# Reading the interface of a ferredoxin minibinder

The starting design is a helical, 90-residue minibinder that lies against the helices of its target, a ferredoxin from Cyanophyceae.

Target sequence: MMTESILTAVETTKETCIECHTICIDTLKYSKNHGGQHLDMAMMSMMRDCAEMCMMCVNMMNDGSEFMGNTCSLCAEMCDRTAMACEQMSNNATMRYCAAICRKCAEHCKAMALNSASYFRRASLITEDALLSR

Starting binder: NPYADLTPQQKVGAVDPDELHRRLSAQFDLINELEAQGMPVDEILEKLGAIARKNSEELAGGDPELYAELLRLFTIDPQVVAGAALMYAQ

In silico complex, binder last:
Amino acid sequence: MMTESILTAVETTKETCIECHTICIDTLKYSKNHGGQHLDMAMMSMMRDCAEMCMMCVNMMNDGSEFMGNTCSLCAEMCDRTAMACEQMSNNATMRYCAAICRKCAEHCKAMALNSASYFRRASLITEDALLSR
Amino acid sequence: NPYADLTPQQKVGAVDPDELHRRLSAQFDLINELEAQGMPVDEILEKLGAIARKNSEELAGGDPELYAELLRLFTIDPQVVAGAALMYAQ
Repeated sequence: MMTESILTAVETTKETCIECHTICIDTLKYSKNHGGQHLDMAMMSMMRDCAEMCMMCVNMMNDGSEFMGNTCSLCAEMCDRTAMACEQMSNNATMRYCAAICRKCAEHCKAMALNSASYFRRASLITEDALLSR
Repeated sequence: NPYADLTPQQKVGAVDPDELHRRLSAQFDLINELEAQGMPVDEILEKLGAIARKNSEELAGGDPELYAELLRLFTIDPQVVAGAALMYAQ
């Protein structure tokens, strides 16, 4: 089992989260510049929260946080909900493209959450073994 | 022509979102299924590449700019697959 492959998969998921963050922010700016008629306040808040959660995932992946798996799981849910909201605006191709990127991010975060759980189980066993050996 | 003024990214937004979501989700479900069967990573990558091309062809309707964007959307990074396979090999 190669730890380098797991770290490289983390880098790819970070890139996807950054893409999702960027598209959410750009979409909010686009909506404001075009009168904001395509987003209500609840939608704007959800999209902003999704962008912040994506960057939280990136930060936790950078730090190797033990909470990376749980955070990625929540991020995936938030990205899916943001995508669903964007998809309901079917007359707006810009919003639906944002939804597509959010769907991609959600799938990567789901996969990372599964892999992270296995990674942390191994780390926990190593720590427990060290304590018991004392 | 409803597509005449759309950027390539906006063309993706004109595709049926339920189809996009279903196909994206199915690709990741397939990774998990094939890994559970013990399929070698390189064989999984070949299958995913073929599926990404098929999804992109079916949804692009012959538009090469849309095809390129859809292929980017549906192509799963080999490093994601390799990482998942290493986890399940435990």

Binder helix 1 meets target A93 and Y97, helix 2 runs from target E87 to H108, and helix 4 lies alongside, reaching target E19. Helix 5 spans the target's N-terminal stretch and the region around its Y119.

Every structure and outcome here comes from computation, and none from a laboratory measurement. Each candidate changes the binder and is compared with the baseline, the best design so far.

## Contacts from helices 2, 4 and 5

Q: True or false: A84->G would boost the binder's predicted affinity for the target.

A: False; predicted affinity stays about level. In helix 5, A84 only grazes target N115, and glycine makes no lasting contact. The binder sits differently, but the lost methyl group seems to contribute little. The baseline keeps alanine.

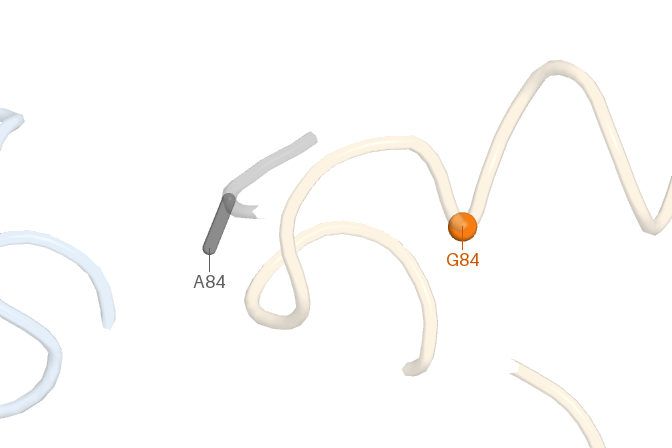
A84->G, with no target residue near enough to draw; close-ups show old side chains in gray, new ones in orange and target residues in blue. Only one of the repeated predictions is pictured each time, with dashes for its possible hydrogen bonds; the text follows the consensus of the predictions, so the two can differ.

Q: Is the P17->K + R72->Y candidate predicted to bind worse than the baseline?

A: Yes, it is predicted to be far worse. P17 in helix 2 rests against target E87 and R96, while R72 in helix 4 forms a salt bridge with target E19 and a hydrogen bond to Y97. The candidate cannot be placed reliably, and either change could be responsible.

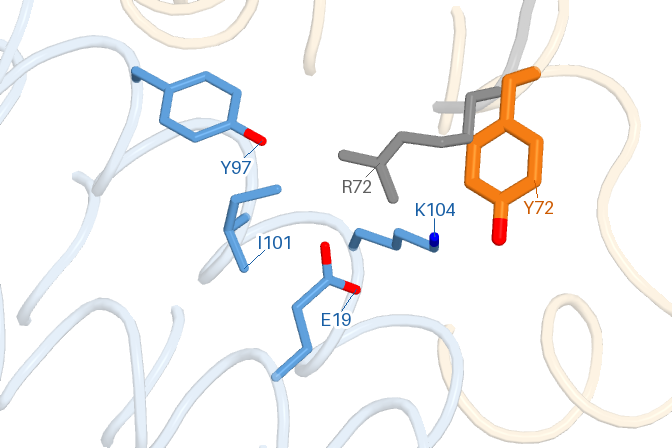
R72->Y beside target E19, Y97, I101 and K104.

Q: What's the binding verdict on R72->E?

A: Unfavorable: much weaker predicted binding, with no convincing placement. Glutamate puts a negative charge where arginine pairs with target E19, so attraction probably becomes repulsion. The shorter side chain may also fail to reach target Y97. R72 stays.

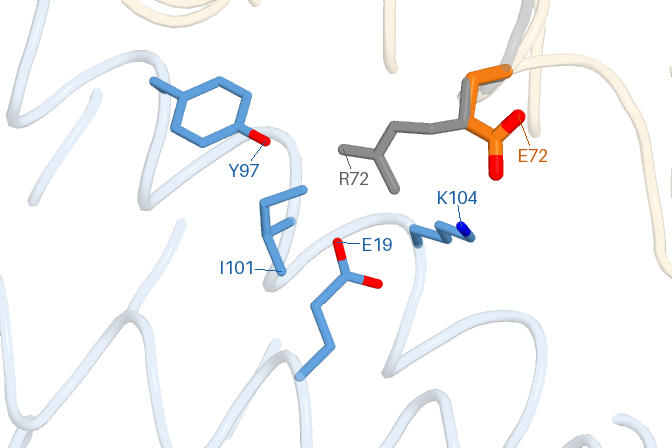
R72->E beside target E19, Y97, I101 and K104.

## Helix 2 and the loop before helix 5

Q: Tell me whether E35->I affects how the binder binds the target.

A: It seems to: predicted binding improves greatly, and I35 joins the baseline. Neither side chain at this helix 2 position holds a consistent target contact. Elsewhere, binder L20 takes over from L73 against target A100, and binder L86 leaves target S5. These small rearrangements do not explain so large a gain.

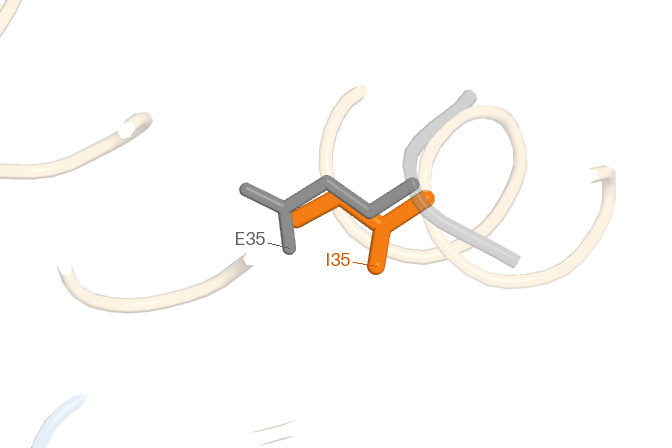
E35->I, with no target residue near enough to draw.

Q: True or false: D77->K would raise the computed affinity.

A: False; computed affinity drops sharply. The loop residue still touches target T12, and lysine even adds a salt bridge to target E15. However, the binder shifts, and its L24 loses target K104 and E107. The new charge pair may come at the expense of better packing elsewhere, and the baseline keeps D77.

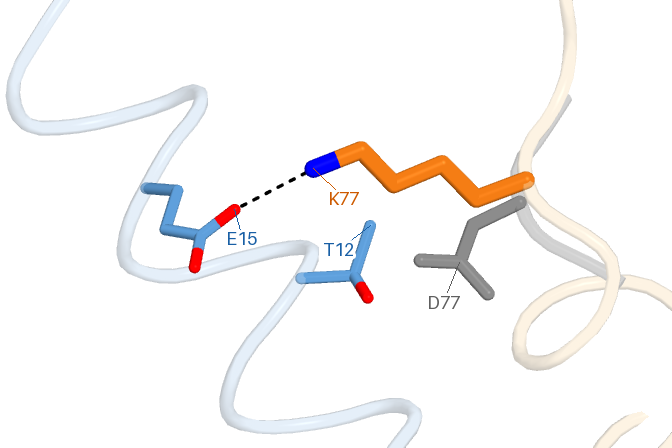
D77->K with target T12 and E15.

## Packing from helix 1 to helix 5

Q: Is Q9->F + Y88->I expected to bind worse than the baseline?

A: Yes, it is expected to be far worse. Q9 in helix 1 lies against target Y97, and Y88 in helix 5 brushes target N115. Phenylalanine might seem a natural partner for a tyrosine ring, yet the candidate finds no dependable binding position. The effects of the two changes cannot be separated.

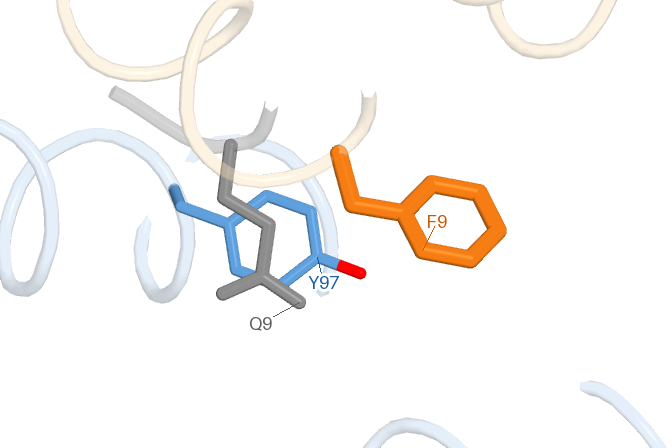
Q9->F next to target Y97.

Q: What's the binding verdict on L24->Y?

A: Unfavorable: modelled binding is much weaker. L24 in helix 2 nestles among target R103, K104 and E107, charged residues whose hydrocarbon stems can support a leucine. With tyrosine the placement becomes uncertain, perhaps because the long, rigid ring does not fit.

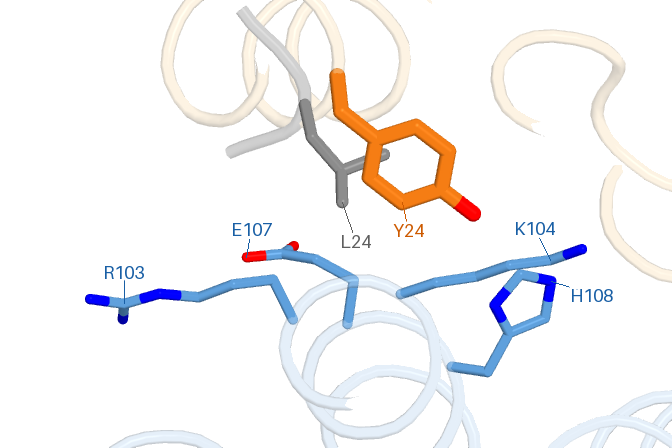
L24->Y among target R103, K104, E107 and H108.

Q: Tell me whether L73->P + L86->V affects binding.

A: It seems to: predicted binding weakens severely, and no clear arrangement emerges. In the baseline, L73 of helix 4 meets target K104, and L86 of helix 5 meets target M2. Proline tends to break helices, while valine is shorter and less suited to them than leucine, so both are plausible causes.

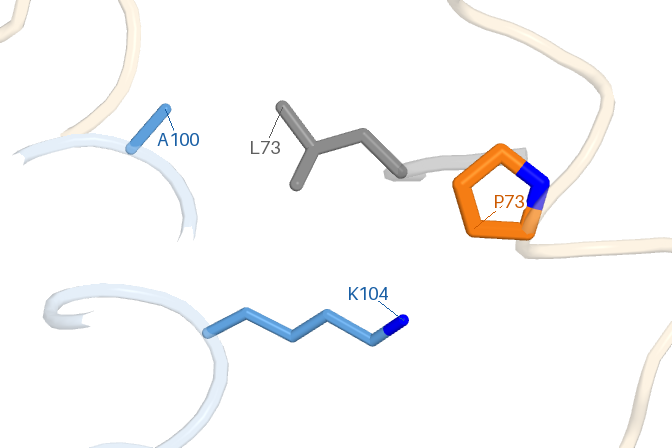
L73->P near target A100 and K104.

## Helices 2 and 5 around target H108 and N115

Q: True or false: S25->R + M87->N would boost predicted affinity.

A: False; predicted affinity falls steeply. S25 in helix 2 only skims target E107, whereas M87 in helix 5 fits against target I6, N115, S118 and Y119. Arginine could in principle pair with that glutamate, but the candidate has no trustworthy placement. Losing methionine's packing is a likely cause, though this pair does not isolate it.

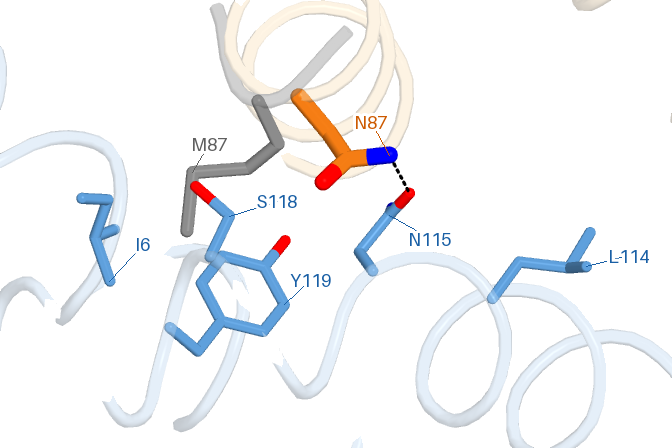
M87->N with target I6, L114, N115, S118 and Y119.

Q: Is the M87->E candidate predicted to bind worse than the baseline?

A: Yes, the prediction is far worse. Replacing methionine alone is enough to leave the binder's position unresolved. The patch containing target I6 and Y119 probably suits a flexible nonpolar chain and offers little compensation for burying a charge. M87 stays.

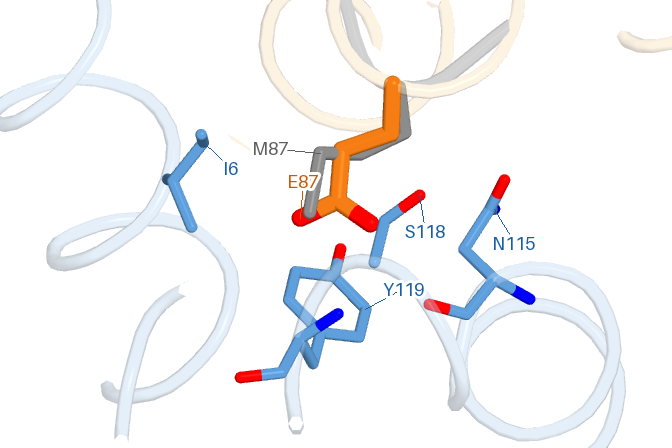
M87->E with target I6, N115, S118 and Y119.

Q: What's the binding verdict on V80->F?

A: Favorable: stronger predicted binding, and F80 is carried forward. Valine in helix 5 reaches only target T12, while phenylalanine also reaches H108 and A111, apparently filling space between target helices. Binder F28 gains target A111, and binder N32 settles against target L114 and hydrogen-bonds to N115, although binder M87 loses its contact with N115.

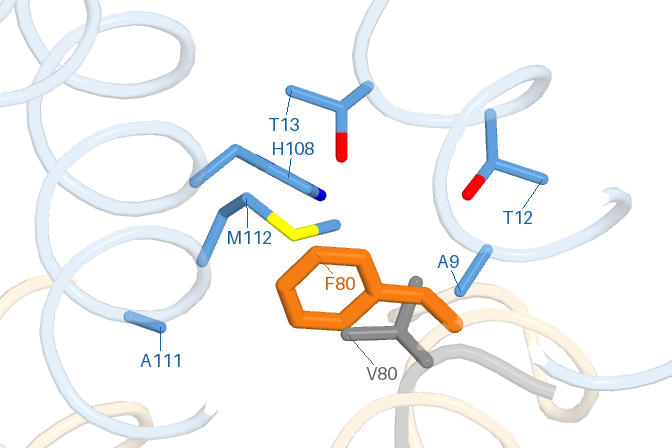
V80->F among target A9, T12, T13, H108, A111 and M112.

Q: Tell me whether P17->S + N32->E affects binding.

A: It seems to: computed binding weakens greatly, with no reliable fit. Both changes lie in helix 2. Serine removes the proline ring that meets target E87 and R96, and glutamate brings a charge to where the neutral N32 amide engages target L114 and N115. Either could matter, and neither is kept.

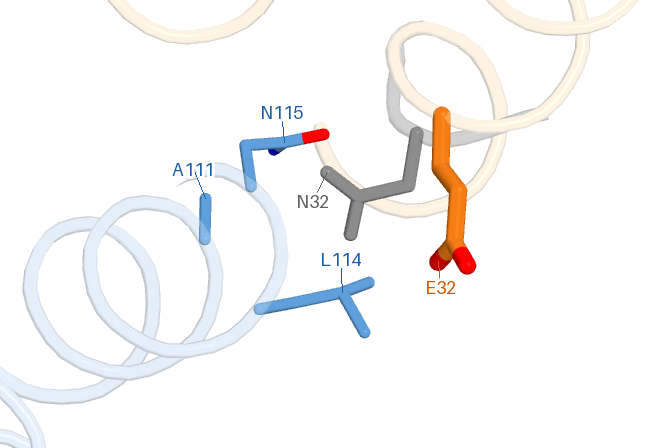
N32->E near target A111, L114 and N115.

Q: True or false: M87->Q would increase the modelled affinity.

A: False; modelled affinity goes down. M87 now lies among target I6, M112, S116, Y119 and F120. Glutamine trades that packing for contact and hydrogen bonds with target N115, including its backbone. Binder N32 also loses target L114 and N115, and binder F28 loses target A111. As with asparagine and glutamate, a polar group seems a poor substitute in this largely hydrophobic pocket.

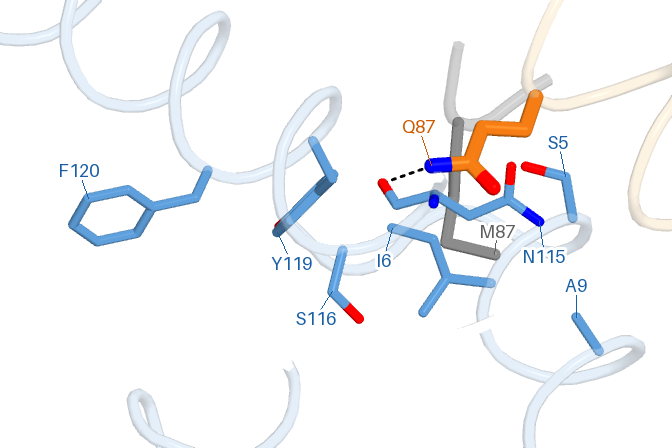
M87->Q with target residues including I6, N115, S116, Y119 and F120.

Q: Is I31->M + A84->L expected to bind worse than the baseline?

A: No, it is expected to bind better, and both changes are carried forward. Leucine extends the helix 5 contact from target N115 to A111 and M112. In helix 2, M31 just reaches target A111, where I31 has no stable contact. Binder H21 gains a hydrogen bond to target R103, though binder D29 nears the like-charged target E107, and binder F28 and D77 lose target A111 and T12, respectively. The added nonpolar packing may outweigh these costs, but neither change can take sole credit.

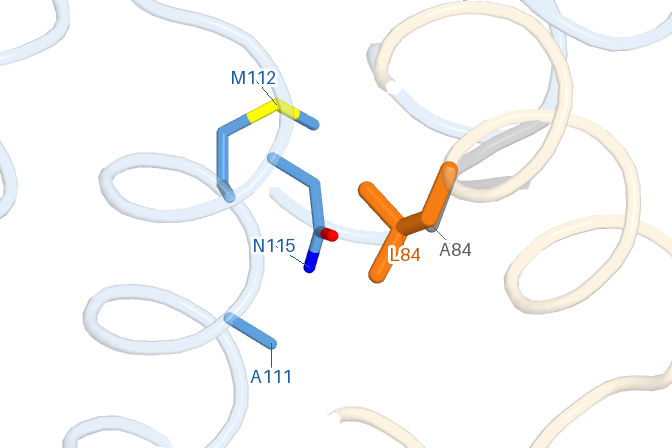
A84->L against target A111, M112 and N115.

## The edge near target A93 and R103

Q: What's the binding verdict on Q10->E + H21->S?

A: Indifferent: no real change in predicted binding. Binder position 10 in helix 1 touches target A93 either way. Serine in helix 2 stays against target R103 but lacks histidine's hydrogen bond. The backbones of binder G13 and V15 gain hydrogen bonds to target R96, and binder I35 meets target N115, possibly compensating. The baseline is unchanged.

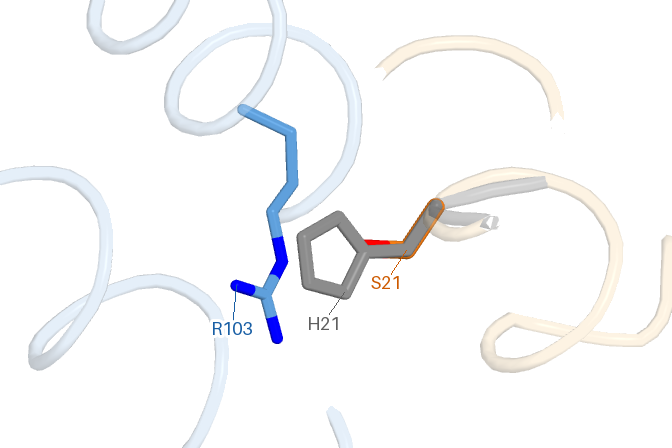
H21->S beside target R103.

## The surface around target A111

Q: Tell me whether F80->Y affects binding.

A: It doesn't appear to: predicted binding is about the same. Tyrosine keeps target A9, T12 and H108 and hydrogen-bonds to the H108 backbone. Contact with target A111 passes to binder F28, and binder H21 loses its hydrogen bond to target R103. The hydroxyl brings no evident net benefit, so F80 stays.

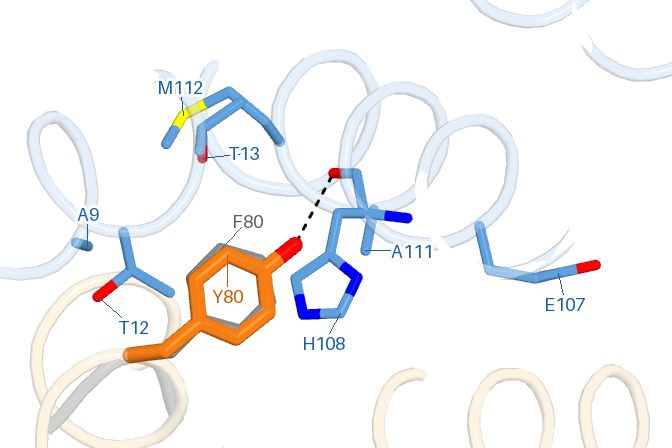
F80->Y with target residues including A9, T12, H108 and A111.

Q: True or false: F80->M would boost predicted affinity.

A: False; predicted affinity stays roughly level, and F80 remains. Methionine also covers target A9, T12 and H108, with binder F28 again picking up target A111. Since phenylalanine, tyrosine and methionine fare alike and valine trails, reach and nonpolar bulk seem to matter more than an aromatic ring.

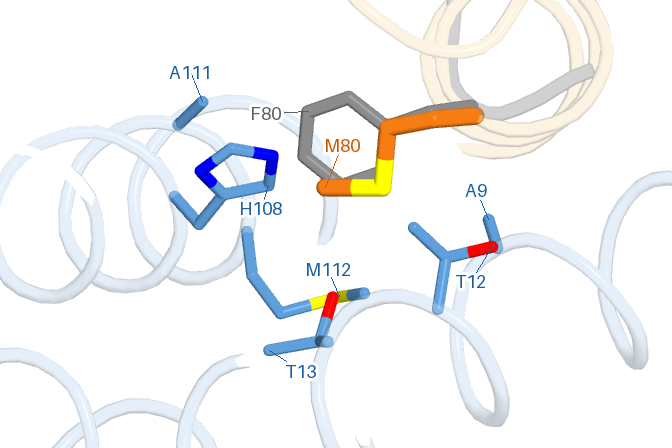
F80->M with target residues including A9, T12, H108 and A111.

Q: Is N32->F + G83->L predicted to bind worse than the baseline?

A: Yes, it is predicted to be far worse. N32 touches target L114 and hydrogen-bonds to N115, while G83 in helix 5 sits lightly against target S5, I6 and A9. The binder shifts, and neither new side chain holds a contact. Binder F80 loses target A9, and binder H21 its hydrogen bond to target R103. Losing the amide, crowding the glycine site, or both could be responsible.

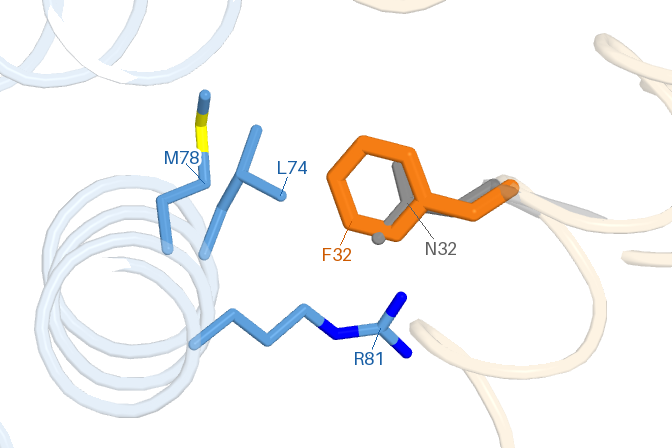
N32->F with target L74, M78 and R81.

Q: What's the binding verdict on F28->L + L84->Y?

A: Unfavorable: much weaker predicted binding, and no credible placement. F28 in helix 2 covers target E107 and H108, and L84 in helix 5 fits against target A111, M112 and N115. Leucine may underfill the first site or tyrosine overfill the second. Neither change is kept.

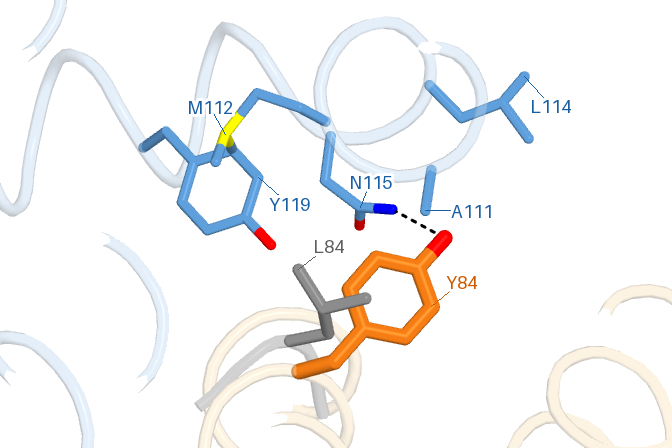
L84->Y near target A111, M112, L114, N115 and Y119.

## The whole interface

The best design carries I31->M + E35->I + V80->F + A84->L. It is predicted to bind far better than the start, and its interface is modelled with confidence.

Final binder: NPYADLTPQQKVGAVDPDELHRRLSAQFDLMNELIAQGMPVDEILEKLGAIARKNSEELAGGDPELYAELLRLFTIDPQFVAGLALMYAQ

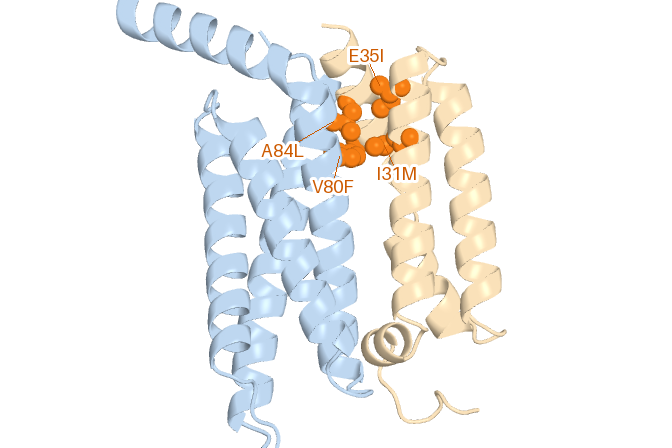
The final complex, with the target pale blue, the binder pale orange and the side chains that differ from the start as orange spheres.

The predictions favor a binder with a nonpolar face on helix 5. Position 80 suits phenylalanine, tyrosine or methionine reaching between target T12 and H108, and position 87 suits methionine against target I6, M112, Y119 and F120. Leucine at binder position 84, facing target A111 and M112, is favored together with methionine at 31.

On helices 2 and 4, the predictions favor leucine at 24 against the stems of target R103, K104 and E107, and arginine at 72 opposite target E19. They strongly prefer isoleucine to glutamate at binder position 35, for reasons the contacts leave open. Binder P17, F28, N32, L73 and G83 look worth keeping, though that evidence comes only from paired changes.

On the binder, the predictions argue against a negative charge at 72, polar or charged residues at 87, tyrosine at 24 and lysine at 77. Above all, they disfavor gaining a hydrogen bond or salt bridge at the cost of existing packing.